Biochemist: The target is PTS sugar transporter subunit IIB: MIKLVRLDYRLLHGQVVFAWTGYVGAQRIIIVDDEAASDELKKTALSLSKPVGVRLNIFSLETTLAKMPKVETLNENIMMIFGNTKTLRAFCEAYPKIKEINYGAQANREGTKQYASSIFLTESEVEDTHCLFNMGIKLNVQQTPSHKSETLAL

The starting minibinder is: QEYLSQFSEEELEVLRKFLKMLKKVLKGGEGLSDEDLEEVFEFKQEHPDLAQRFIDVLEEMEEEEEEDELYDEDAQRPIRRRIIRFYREFLRRQ

Structural biologist: All structures and binding outcomes here are predicted, not measured.

Biochemist: Does the binder mutant R16E/L70G lose or gain affinity relative to the start?

Structural biologist: It is predicted to lose a great deal. Binder R16, in helix 1, has no stable target contact, while loop residue L70 nestles among target R28, N57, F59, K70, V71 and L74. Glycine would plausibly leave that pocket empty, but the mutant cannot be placed reliably, and neither edit is tested alone.

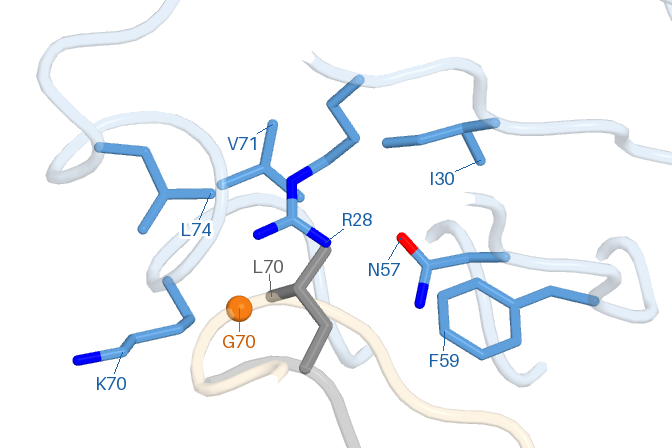
L70G laid onto the earlier pose, with the old side chain gray, the new residue orange and target residues, including F59, V71 and L74, blue. The close-ups each come from a single predicted structure, whose polar contacts are dashed; the text goes by what most predictions agree on, which may be fewer bonds.

Biochemist: Is E2S likely to reinforce the interaction?

Structural biologist: Yes, the prediction is that it does, making this the best design so far. Binder E2 gives up a salt bridge to target K50 and hydrogen bonds to the K50 and G53 backbone, and serine rests against target S49. Binder Q1 and Y3 gain backbone pairing with target V52 and L48, which may outweigh those losses.

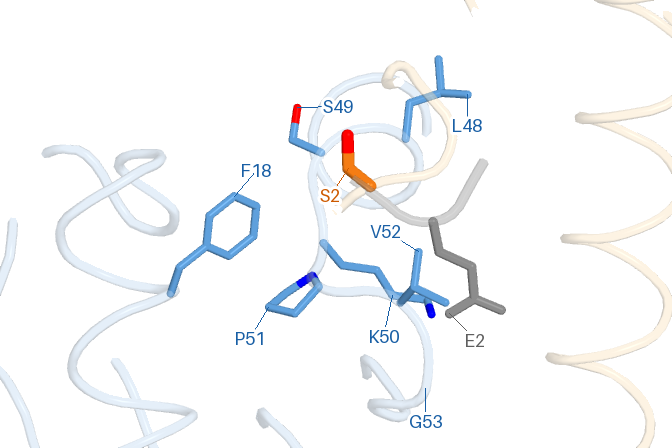
E2S beside target S49, K50, V52 and G53.

Biochemist: Which way does binding move with M61L/E69Y?

Structural biologist: No real change is predicted, so neither edit stays. In binder helix 3, leucine covers target S47 and L48 as methionine does. Loop residue 69 loses its salt bridge to target K70, but tyrosine lies against K70 and L74 and removes a negative charge near target E76, perhaps an even trade.

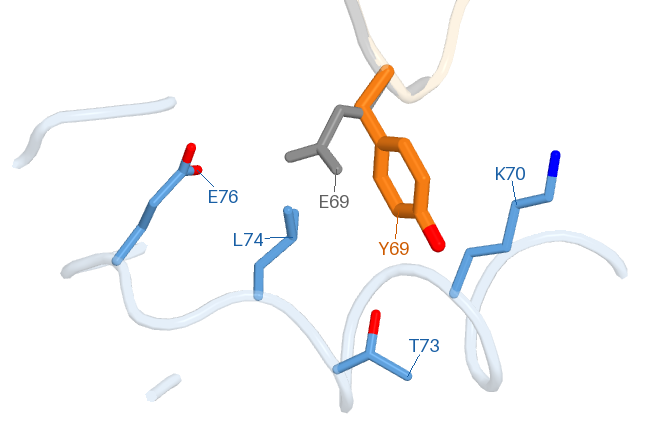
E69Y near target K70, L74 and E76.

Biochemist: Is L4A/G31N a gain-of-affinity pair?

Structural biologist: Yes, predicted affinity improves, and both carry forward. Binder A4 keeps leucine's contact with target L48 and adds a backbone hydrogen bond to it, while binder L19 gains contact with target L41 and T44. A smaller side chain may let the backbones approach. Binder loop position 31 has no lasting target contact either way, though it could contribute indirectly.

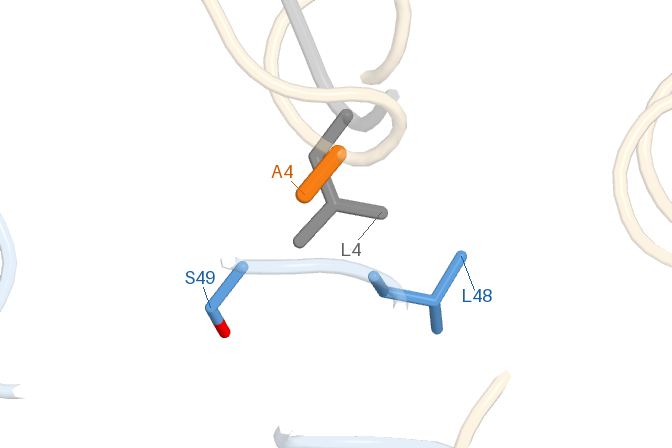
L4A beside target L48 and S49.

Biochemist: Would F54V/E64D be a stronger or weaker candidate?

Structural biologist: Weaker, by prediction, so it is dropped. Both edits shorten side chains in binder helix 3. Valine loses the phenylalanine's hydrophobic contact with target L48. Aspartate keeps a backbone hydrogen bond to target R55 but loses the salt bridge to K50. Lost reach at either position could be responsible.

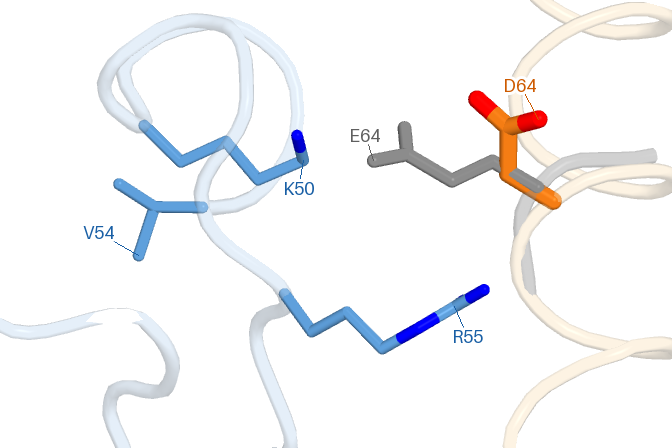
E64D with target K50, V54 and R55.

Biochemist: I need a binder at least as good as the best design so far. Does S2E clear that bar?

Structural biologist: Yes, it is predicted to match it, though S2 stays. The restored glutamate loses serine's contact with target S49 and finds no stable partner. The pose shifts, with binder A4 replacing Q1 in backbone pairing with target V52. Serine's earlier advantage apparently depends on its surroundings.

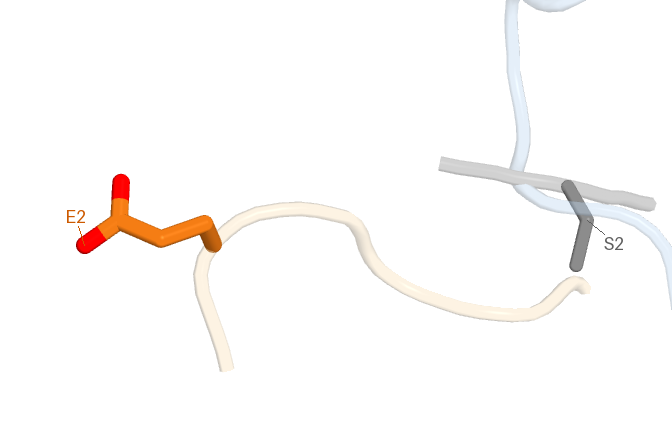
S2E, with the old binder laid onto the new pose and no target residue close enough to draw.

Biochemist: Does D68F lose or gain affinity?

Structural biologist: It loses heavily in the prediction and is discarded. Binder loop residue D68 forms a salt bridge with target R28, hydrogen-bonds to N57 and leans on R55. Phenylalanine keeps none of this, and binder E69 also loses its bridge to target K70. This polar, positive patch seems to need a small acidic partner.

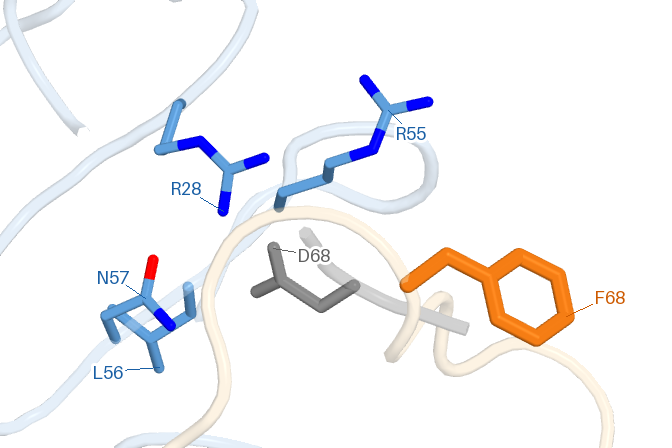
D68F near target R28, R55 and N57.

Biochemist: Is A75V likely to strengthen the interaction?

Structural biologist: No, modelled binding is about the same, so alanine stays. This binder loop residue only grazes target K43 and T63, and valine only grazes T63. The added hydrophobic bulk probably has little to bury itself against.

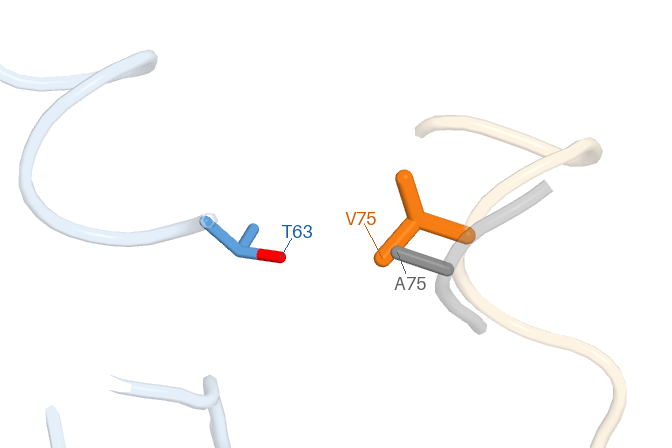
A75V near target T63.

Biochemist: In which direction does A4I/E67L move binding?

Structural biologist: Downward: predicted binding deteriorates, and neither is kept. Isoleucine retains alanine's contacts with target L48, while binder loop residue 67 loses only a glancing touch on target R55. Those local changes explain little, though the lost salt bridge between binder E69 and target K70 may matter.

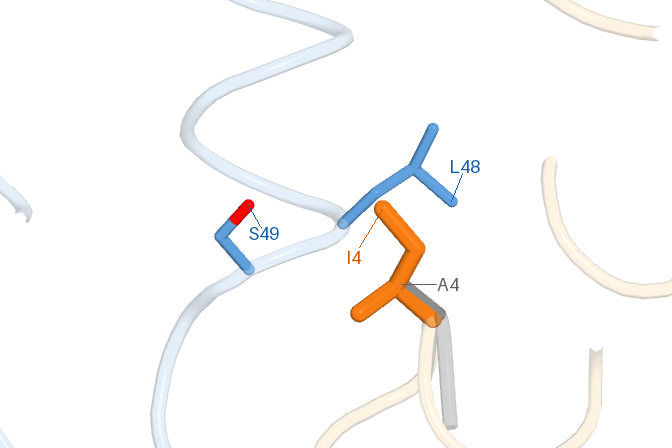
A4I beside target L48 and S49.

Biochemist: Is K23L an affinity-raising edit?

Structural biologist: Yes, computed affinity improves, giving a new best design so far. In binder helix 1, lysine touches target L41, whereas leucine lies against both E40 and L41. A nonpolar side chain probably suits the surface around L41 better, even though binder F54 loses contact with target L48.

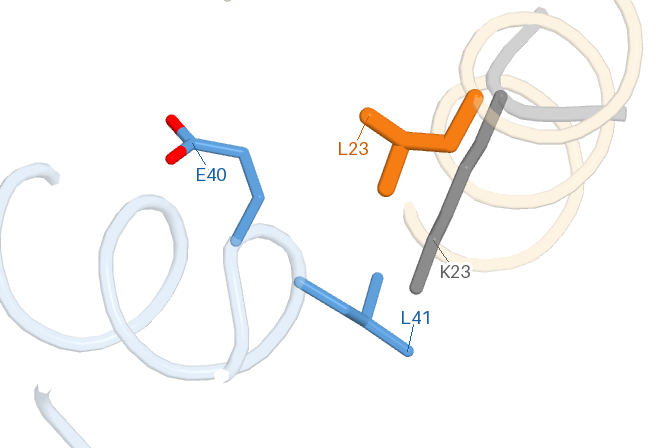
K23L against target E40 and L41.

Biochemist: Would E67G/A75G make a stronger or weaker candidate?

Structural biologist: Stronger, the prediction suggests, and both are kept. Neither loop position holds the target before or after, with G67 merely brushing target R55. Elsewhere, binder S2 and Y3 gain contact with target F18 and V52, and binder E64 hydrogen-bonds to the target G53 backbone. Glycine's flexibility may help the binder settle, but neither edit can be credited alone.

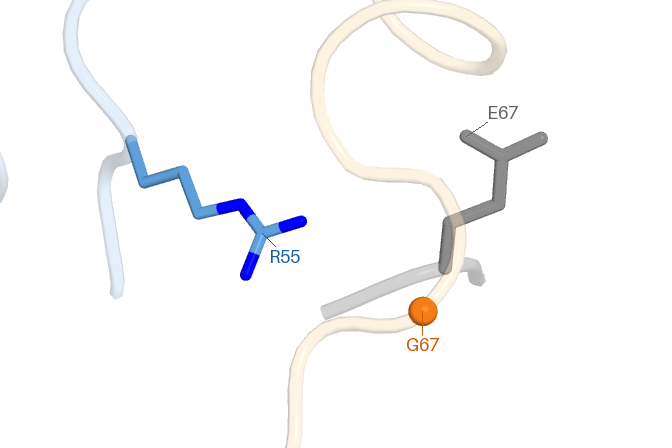
E67G near target R55.

Biochemist: Does E64I/R80N at least equal the best design so far?

Structural biologist: No, it is predicted to fall short and is set aside. Isoleucine still touches target G53, but loses glutamate's hydrogen bond there and its salt bridge to target K50. In binder helix 4, residue 80 trades a faint contact with target S47 for a hydrogen bond to T44. That gain may not repay the lost charge pairing.

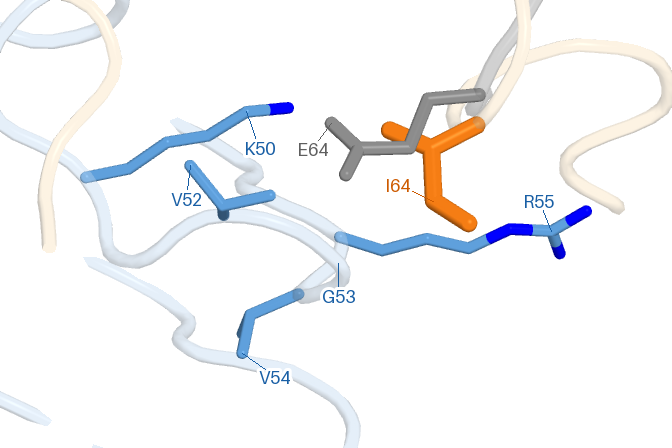
E64I with target K50, G53 and R55.

Biochemist: Does M61A/D68L gain or lose affinity?

Structural biologist: A large loss is predicted, so both are dropped. Alanine cannot reach target S47 and L48 as methionine does. Leucine only skims target R28, without aspartate's salt bridge or its hydrogen bond to target N57. This echoes D68F, although M61A may share the blame.

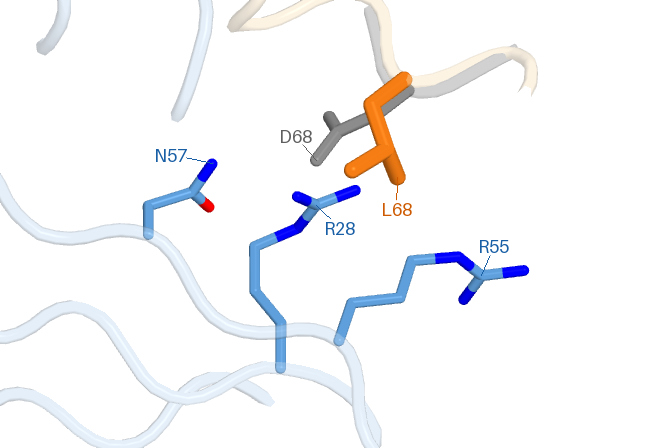
D68L near target R28, R55 and N57.

Biochemist: Is the interaction likely to be reinforced by L70F?

Structural biologist: No, it is expected to be undermined, and leucine stays. Phenylalanine occupies the same pocket around target F59, V71 and L74, but loses the backbone hydrogen bond to target K67. Binder D68 and Y71 also lose their hydrogen bonds to target N57, suggesting that the larger ring displaces the loop.

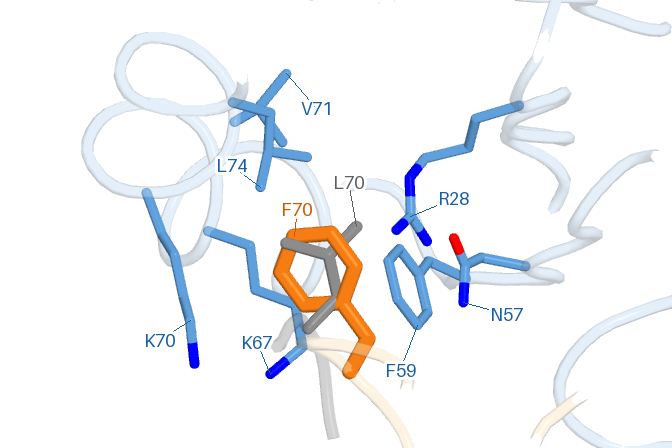
L70F among target N57, F59, K67, V71 and L74.

Biochemist: For E65D/Y71D, what is the direction of any change?

Structural biologist: Downward in predicted binding, so neither stays. Binder E65, in helix 3, hydrogen-bonds to the target L56 backbone, while the shorter aspartate only brushes target R55. Replacing binder Y71 exchanges a hydrogen bond to target N57 and contact with F59 for a backbone bond to K67. Either edit could account for the decline.

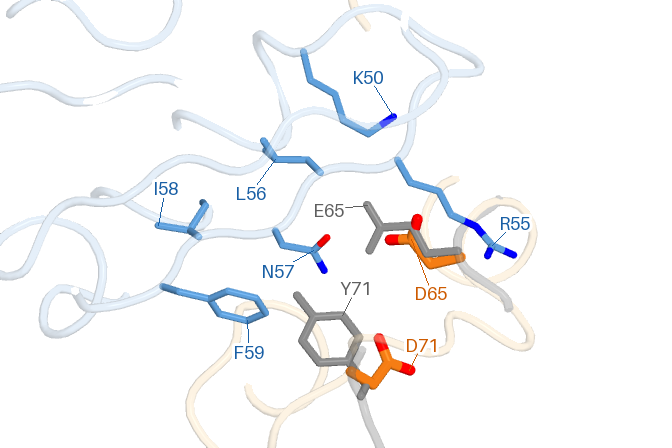
Y71D and E65D with target R55, L56, N57 and F59.

Biochemist: Is E65T a gain-of-affinity edit?

Structural biologist: No, it reduces predicted affinity and is not kept. Threonine loses the bond to the target L56 backbone, and binder D68, L70 and Y71 lose hydrogen bonds too. Glutamate's reach may help hold the following loop in place.

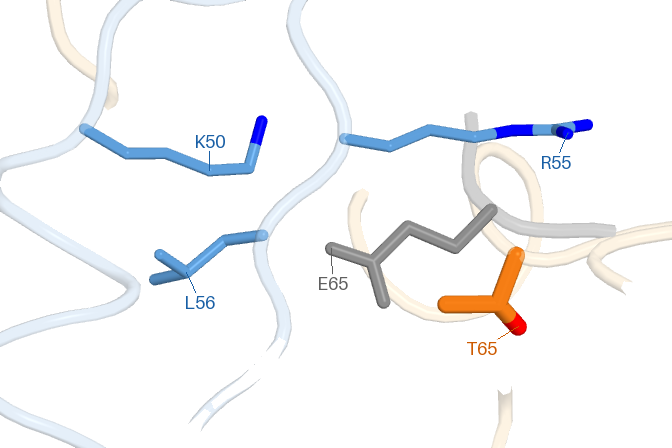
E65T near target K50, R55 and L56.

Biochemist: Would M61L alone be stronger or weaker?

Structural biologist: Neither; it is modelled as equivalent, and methionine stays. Leucine keeps contact with target S47 but leaves L48, while binder R80 gains a hydrogen bond to S47. A similarly sized hydrophobic residue seems acceptable here.

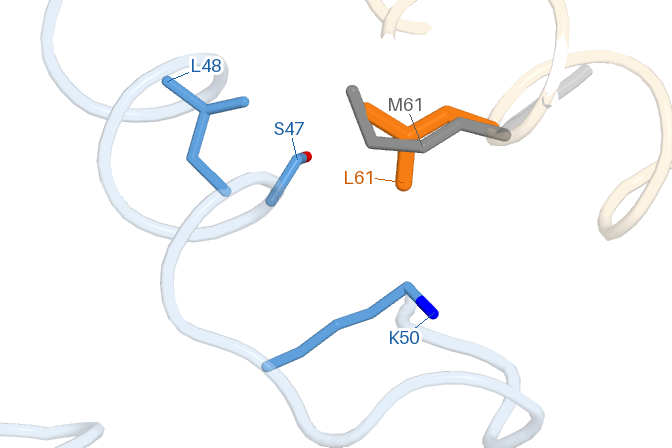
M61L with target S47, L48 and K50.

Biochemist: Does E65K/L70M meet the bar set by the best design so far?

Structural biologist: No, its predicted binding falls short. Lysine reverses the charge and loses the bond to target L56. Methionine retains much of leucine's pocket but loses contact with target V71 and the backbone bond to K67. Binder D68 and Y71 again lose their bonds to target N57, so either edit may unsettle the loop.

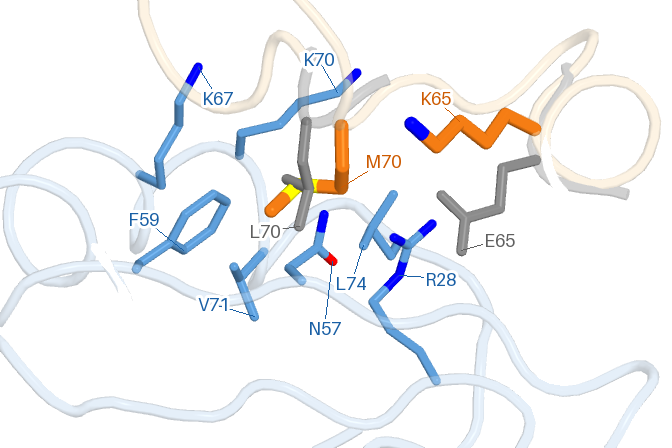
L70M and E65K with target N57, F59, K67 and V71.

Biochemist: Which design is best overall?

Structural biologist: The one carrying E2S/L4A/K23L/G31N/E67G/A75G, which is predicted to bind far better than the start, with a confidently modelled interface: QSYASQFSEEELEVLRKFLKMLLKVLKGGENLSDEDLEEVFEFKQEHPDLAQRFIDVLEEMEEEEEGDELYDEDGQRPIRRRIIRFYREFLRRQ

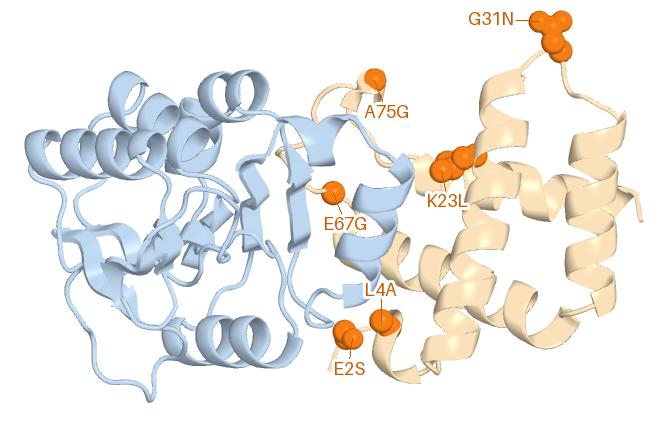
The final complex, with the target pale blue, the binder pale orange and side chains that differ from the start as orange spheres.

Biochemist: What does this target want from a binder?

Structural biologist: The predictions favor a leucine anchor surrounded by well-placed polar contacts. Binder L70 fits the pocket at target F59, V71 and L74, and binder D68 pairs with target R28 and N57. Glutamates at binder 64 and 65 reach target K50 and the L56 backbone, while binder Y71 offers a ring to target F59 and a hydrogen bond to N57.

They also favor a binder N-terminus that pairs with the backbone of target L48 and V52, probably helped by a small residue at binder 4. Hydrophobic side chains suit binder 19 and 23, against target L41, and binder 61, against target S47 and L48. Glycines at binder 67 and 75 are favored as a pair.

Above all, the predictions argue against a hydrophobic replacement for binder D68. They also disfavor phenylalanine at 70 and threonine at 65. Stripping the side chain from 70, shrinking 61, or replacing E64 or Y71 looks risky too, though that evidence comes only from paired edits.